# Substitutions in a minibinder against a Planctomycetia phage protein

The binder covers a mostly helical surface of a phage protein from Planctomycetia. Tyrosines, serines and a valine offer places to pack, while arginines, lysines and a glutamate offer charged partners. The binder has 94 residues and meets this surface mainly through its third helix. None of these designs was made or tested; structures and binding outcomes alike are computed.

Target sequence: MSHKFPKITILAAALVLGTPLLPWNADPCETQAQYLHLTAEQMQAALLCPTDESKMFVTDCYELVARGVVPEALVLSSFNYAYQKPKNRWVYFQESLKRRCEKMGIDLAAERKKLH

Starting binder: SAARRFRRLLRVVRRALGGDPEIEAIIRKHMRKVRAAGGEATEETIENFYLDLRVEVREVLQKKGEDFDEIWRELERKFERVEEGGEEDEEEED

The two are predicted to dock like this:
Amino acid sequence: MSHKFPKITILAAALVLGTPLLPWNADPCETQAQYLHLTAEQMQAALLCPTDESKMFVTDCYELVARGVVPEALVLSSFNYAYQKPKNRWVYFQESLKRRCEKMGIDLAAERKKLH
Amino acid sequence: SAARRFRRLLRVVRRALGGDPEIEAIIRKHMRKVRAAGGEATEETIENFYLDLRVEVREVLQKKGEDFDEIWRELERKFERVEEGGEEDEEEED
Repeated sequence: MSHKFPKITILAAALVLGTPLLPWNADPCETQAQYLHLTAEQMQAALLCPTDESKMFVTDCYELVARGVVPEALVLSSFNYAYQKPKNRWVYFQESLKRRCEKMGIDLAAERKKLH
Repeated sequence: SAARRFRRLLRVVRRALGGDPEIEAIIRKHMRKVRAAGGEATEETIENFYLDLRVEVREVLQKKGEDFDEIWRELERKFERVEEGGEEDEEEED
């Protein structure tokens, strides 16, 4: 899944062939409306994270995914579930991810504690 | 079956918390969503219903100064007992 596009950033990058596939500007205002593969900051914004702790929770989840501790699919499923809620999205995200991890034998709180 | 487990979950939740009008409204809201989504309860349906209730009931109980953790833990014990021991609805359906 993640092949690490060869560093070709998006730099206008249309440059070239190396450009994978630009989501180029056929529709500039809407090009990035998708929430797939969000950065941690984008996810924090989409979840309406109200506090530094809620933002840190999301950042920790991304780090745990990068370390292979938490499957990315669980984070994405929890986000999709929470994004549908009209308010308190970050709370639904946290509870859903904790529960999905628990079902797979992952103690999310303990793993987060190891990061700090 | 998932439908049977969903009915048990509803029964446990309503017996424990349904006396509060705000919580009953939360239960009814999510019941309507489950029914509108096709009517068939699946394991994911039950899980989403549980999560929705847990989050929203916590907000109500905390606003009222109640001990959500203790109340919710007792509800979970009741639900686990139903899941582990009897699991059949026949005692109540007959």

Each step is compared with the current lead, initially the starting binder. Substitutions are always in the binder.

## 1. E47Y/E56W

One would expect the E47Y/E56W variant to bind more weakly than the current lead. On helix 3, E47 forms salt bridges with target R99 and K103, and E56 hydrogen-bonds to target Y92. The aromatic replacements remove two negative charges and add bulk. The variant cannot be placed reliably on the target, and either substitution could be responsible.

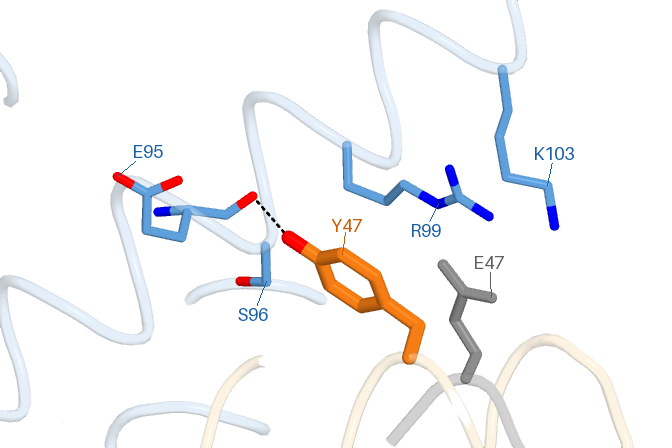
E47Y beside target E95, S96, R99 and K103, with the old side chain gray, the new one orange and target residues blue. The close-ups each come from a single predicted structure, whose polar contacts are dashed; only those that persist from model to model count as bonds in the text.

## 2. L51F/E56R

Predicted affinity for the L51F/E56R variant drops sharply. L51 sits mid-interface against target Y81, S96 and R99, where a phenyl ring may be too large, while E56R reverses a charge beside target Y92. No dependable binding geometry emerges to distinguish these explanations.

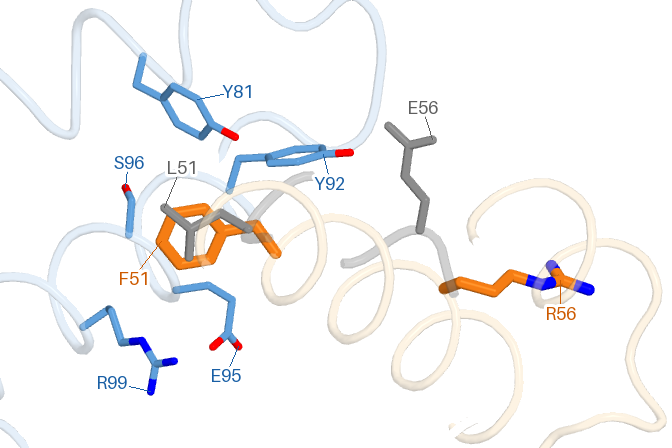
L51F/E56R with target Y81, Y92, E95, S96 and R99.

## 3. E56F

E56F likely makes the binder much looser than the current lead. Phenylalanine cannot reproduce the glutamate's hydrogen bond to target Y92, and the binder's placement becomes uncertain. Putting one ring near another does not guarantee useful stacking.

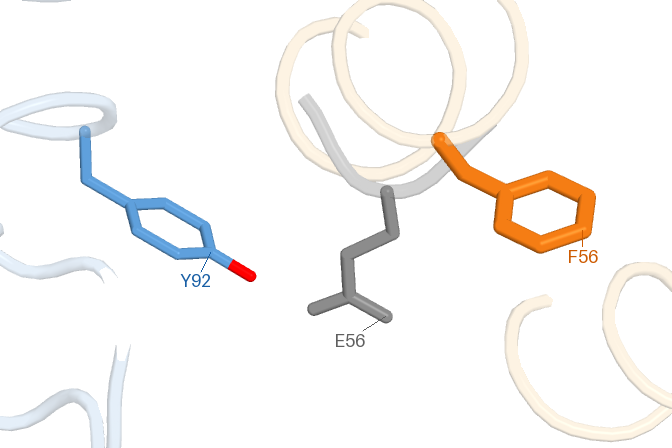
E56F overlaid on the earlier design's pose, beside target Y92.

## 4. R58K

One would expect the R58K variant to bind about as tightly as the current lead. Lysine preserves the salt bridge from this end of helix 3 to target E95, although it lies near the like charge of target K98. Either positive side chain seems adequate, and the lead keeps R58.

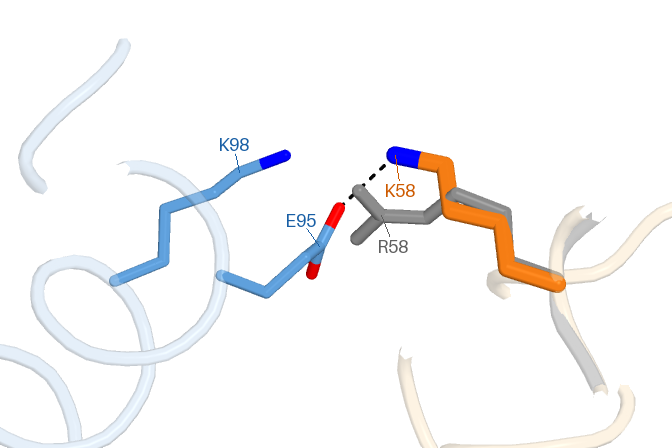
R58K near target E95 and K98, with the old binder overlaid on the new pose.

## 5. N48F/V55Y

Predicted affinity for the N48F/V55Y variant falls steeply. In the lead, N48 rests against target Y81, and V55 nestles among target V91, Y92 and E95. Both replacements are much larger, so crowding is plausible, but the modelled complex is too uncertain to show where.

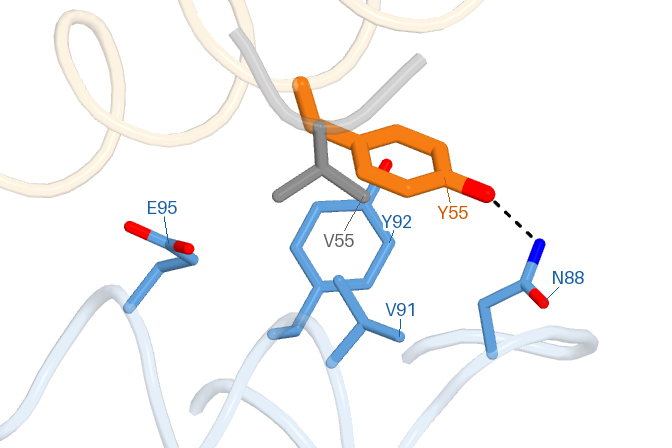
V55Y with target N88, V91, Y92 and E95.

## 6. E47K/Y50D

E47K/Y50D likely loosens binding. Position 47 loses its salt bridges to target R99 and K103 and brings a positive charge near target R100. D50 forms a salt bridge with target R99, replacing the tyrosine's packing. Elsewhere, binder R54 comes against the like-charged target R99, and binder E56 loses its hydrogen bond. One new ion pair apparently cannot cover these costs.

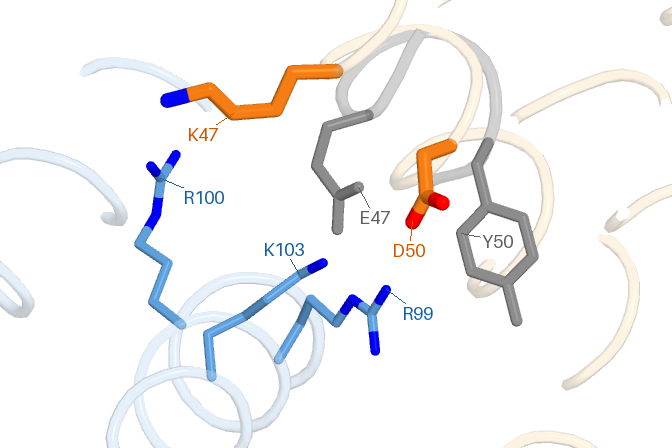
E47K/Y50D with target R99, R100 and K103.

## 7. E56R

One would expect E56R alone to make binding far weaker. A long, positive side chain replaces the glutamate that hydrogen-bonds to target Y92, and no convincing complex results. This substitution could therefore account for step 2 by itself, leaving the effect of L51F unknown.

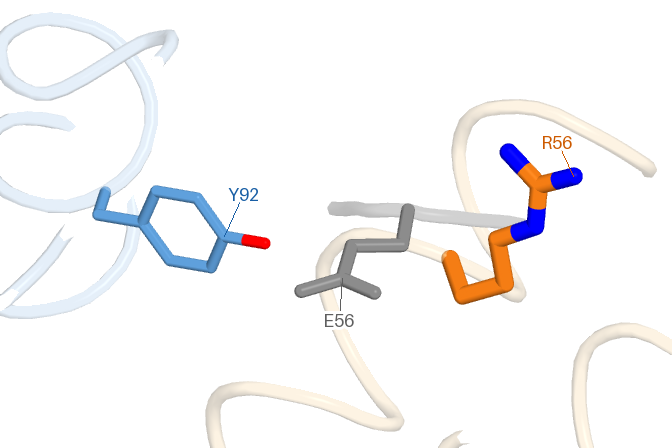
E56R beside target Y92.

## 8. E47D/L51T

Predicted affinity for the E47D/L51T variant rises greatly. The shorter D47 keeps both salt bridges and now packs against target K103 as well as R99. T51 still touches target Y81 and S96, but trades R99 for E95.

The binder also shifts: its E43 gains a salt bridge to target K103, its N48 hydrogen-bonds to target R100, and its R54 packs against target E95. Smaller side chains may let the helix settle more snugly, though neither substitution can be credited alone. This variant becomes the current lead.

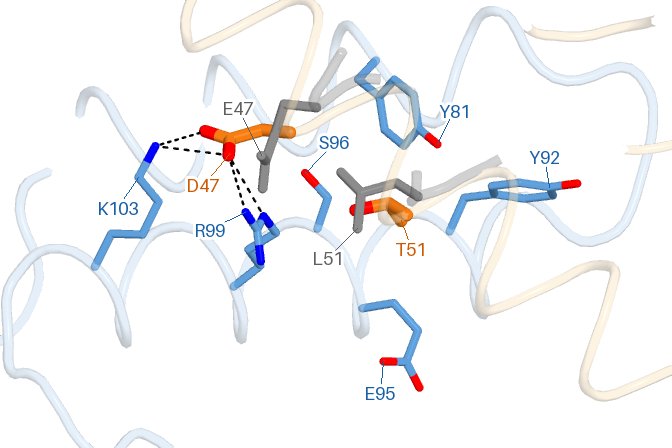
E47D/L51T with target Y81, Y92, E95, S96, R99 and K103.

## 9. E43R/E56Q

E43R/E56Q likely leaves the binder about as tight as the current lead. R43 turns the salt bridge with target K103 into a pairing of like charges, and Q56 only grazes target Y92, where glutamate made a hydrogen bond. These contacts do not explain the unchanged outcome, though it suggests that neither interaction is essential here. The lead stays as it is.

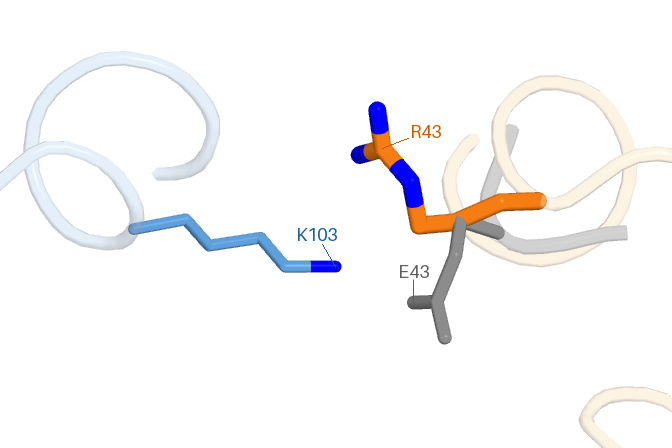
E43R beside target K103.

## 10. N48V/R54H

One would expect the N48V/R54H variant to bind much more weakly. V48 still rests on target Y81 but loses the hydrogen bond to target R100. H54 stays against target E95, with a hydrogen bond replacing the salt bridge. Both changes give up some polar attraction, and both may contribute.

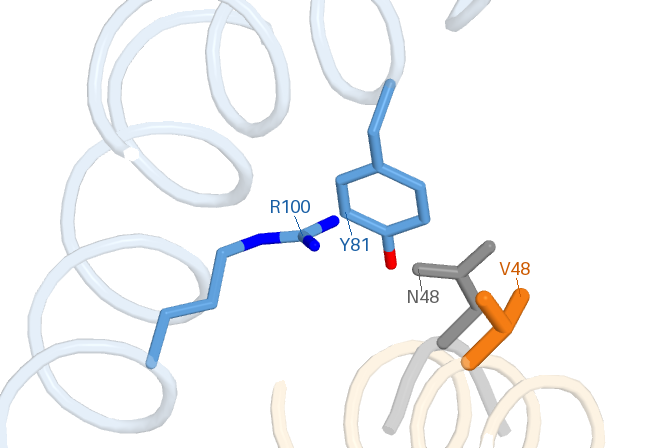
N48V with target Y81 and R100.

## 11. N48I

Predicted affinity for the N48I variant goes down sharply. Like valine, isoleucine keeps the contact with target Y81 and forfeits the hydrogen bond to target R100. Binder R54 also ends up near the positive target K98. The branched aliphatic side chain seems to sacrifice a useful polar contact without reaching any new surface.

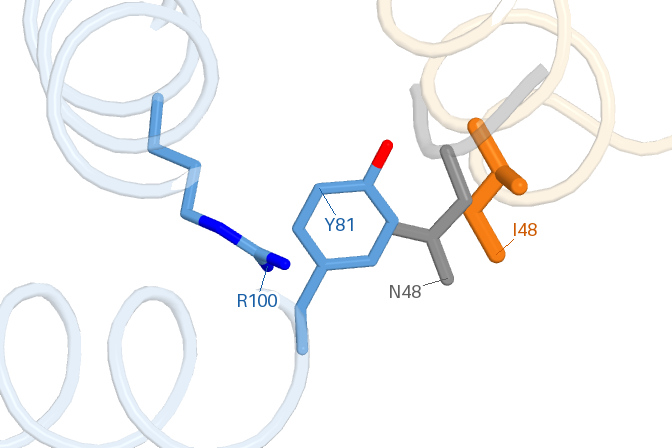
N48I with target Y81 and R100.

## 12. E43Y

E43Y likely makes for a looser binder. The salt bridge to target K103 disappears, and the tyrosine finds no lasting partner at this edge of the interface. Step 9 loses the same bridge with no clear penalty, albeit alongside another substitution, so that loss may not be the whole explanation.

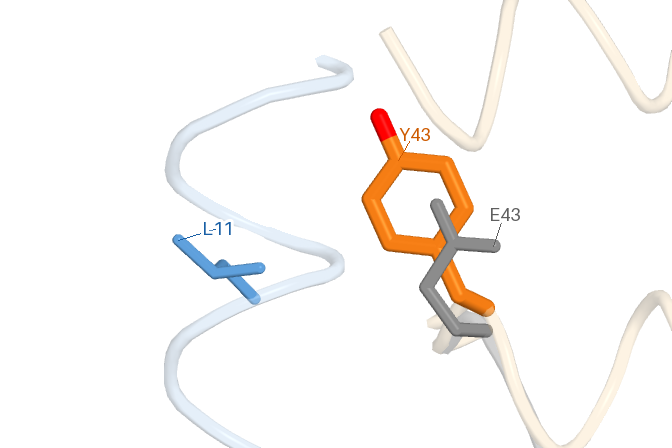
E43Y and target L11, with the old binder overlaid on the new pose.

## 13. T51H

One would expect the T51H variant to bind far more weakly than the current lead. Threonine fits among target Y81, E95 and S96, whereas with histidine the binder has no well-defined position. The ring is probably too large for this central site.

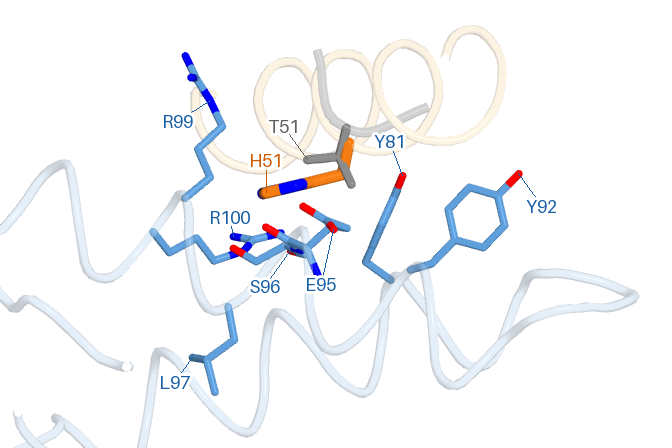
T51H overlaid on the earlier design's pose, among target residues including Y81, E95 and S96.

## 14. V55D

Predicted affinity for the V55D variant plunges. Valine supplies a nonpolar contact with target V91, Y92 and E95. Aspartate would probably bury a charge there, close to the negative target E95, although the variant gives no trustworthy structure to confirm this.

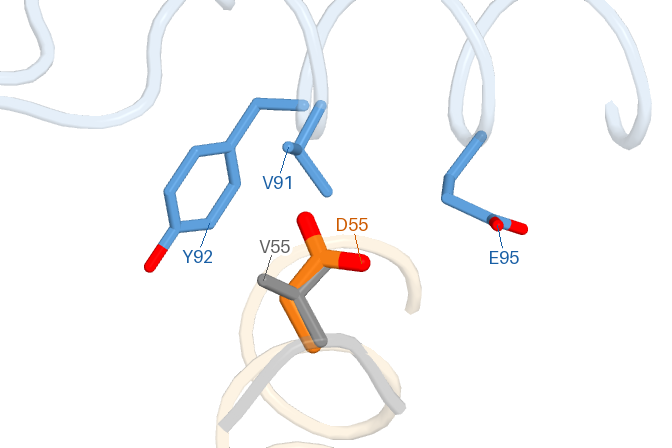
V55D overlaid on the earlier design's pose, with target V91, Y92 and E95.

## 15. N48F

N48F likely makes the binder tighter than the current lead. Asparagine's hydrogen bond to target R100 is lost, but the ring spreads across target S77, S78, Y81, S96 and R100, and a backbone hydrogen bond links the residue to Y81. As the binder shifts, its D47 gains packing against target R100, and its R54 loses packing against target E95.

The broad ring apparently repays the lost polar contact by reaching surface that valine and isoleucine miss. This also casts suspicion on V55Y in step 5, although that step starts from a different lead. N48F is carried forward with E47D/L51T.

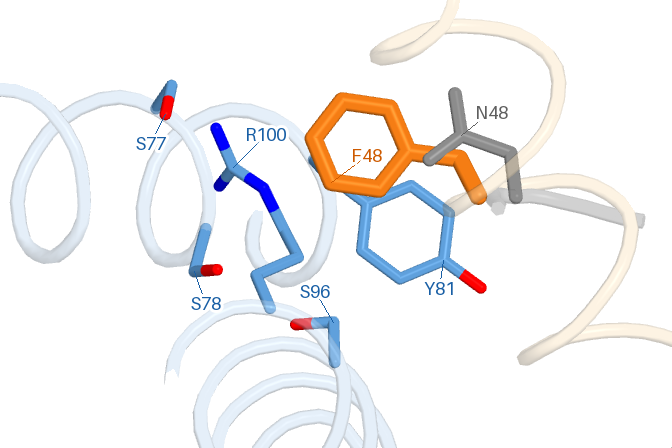
N48F with target S77, S78, Y81, S96 and R100.

## 16. D52F

One would expect the D52F variant to bind much less tightly. D52 packs against target Y81, makes both side-chain and backbone hydrogen bonds with it, and forms a salt bridge with K85 in a target loop. Phenylalanine offers neither the charge nor the side-chain hydrogen bonding, which may explain why no reliable arrangement is found.

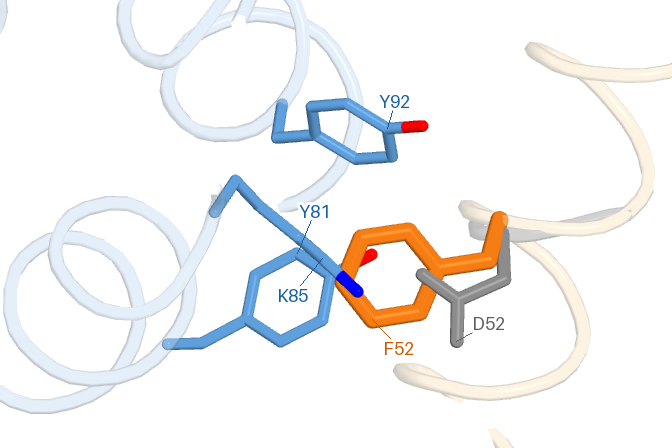
D52F overlaid on the earlier design's pose, with target Y81, K85 and Y92.

## 17. M31R/T51E

Predicted affinity for the M31R/T51E variant falls a long way. M31, on helix 2, has no consistent contact with the target, while T51 lies against target Y81, E95 and S96. A longer, negative side chain beside target E95 is the likelier problem, but the binding geometry is unresolved and M31R cannot be excluded.

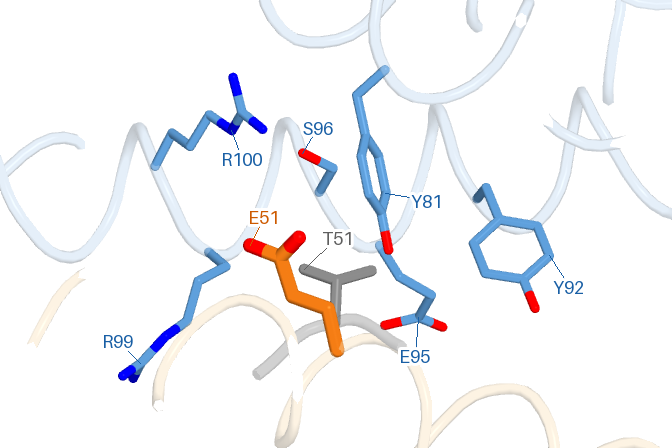
T51E with target Y81, Y92, E95, S96, R99 and R100.

## 18. D47E/Y50E

D47E/Y50E likely weakens binding relative to the current lead. The binder shifts, and position 47 keeps its contacts with target K103 but moves its other salt bridge from target R99 to R100, losing its packing against R100. E50 replaces the tyrosine's packing against target R99 with salt bridges to R99 and K103. Exposed ion pairs compete with water, so the added ones may be worth less than the lost packing.

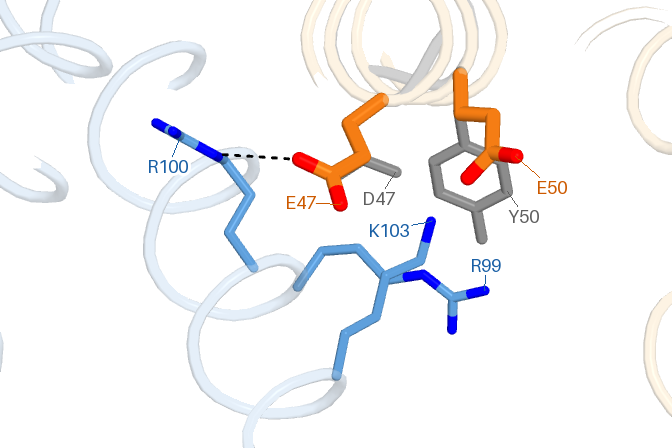
D47E/Y50E near target R99, R100 and K103, with the old binder overlaid on the new pose.

## What this target wants from a binder

The best design overall is the lead from step 15, carrying E47D/N48F/L51T. It is predicted to bind far more tightly than the starting binder, with a confidently modelled interface.

Final binder: SAARRFRRLLRVVRRALGGDPEIEAIIRKHMRKVRAAGGEATEETIDFFYTDLRVEVREVLQKKGEDFDEIWRELERKFERVEEGGEEDEEEED

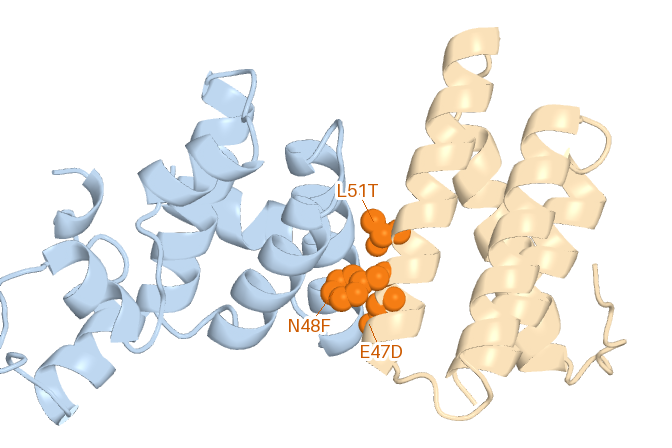
The final complex, with the target pale blue, the binder pale orange and the E47D/N48F/L51T side chains as orange spheres.

The predictions favor a helix with closely fitted packing at its centre: phenylalanine at binder position 48 across target Y81 and its neighbours, a compact threonine at 51, and a small nonpolar valine at 55 against target V91 and Y92.

Around that centre, they favor complementary charges. A short acid at binder position 47 pairs with target R99 and K103, and binder D52 engages target Y81 and K85. Binder E43 and E44 meet target K103 and R100, respectively. Positive side chains at binder positions 54 and 58 face target E95, with arginine or lysine serving at 58.

The predictions argue against histidine at 51, aspartate at 55, branched aliphatic residues at 48, and aromatic replacements for the acids at 43 and 52. Phenylalanine and arginine at 56 fare badly in the starting binder. Tyrosine at 55, other large residues at 51 and acids in place of Y50 also look unfavorable, though that evidence comes only from paired substitutions.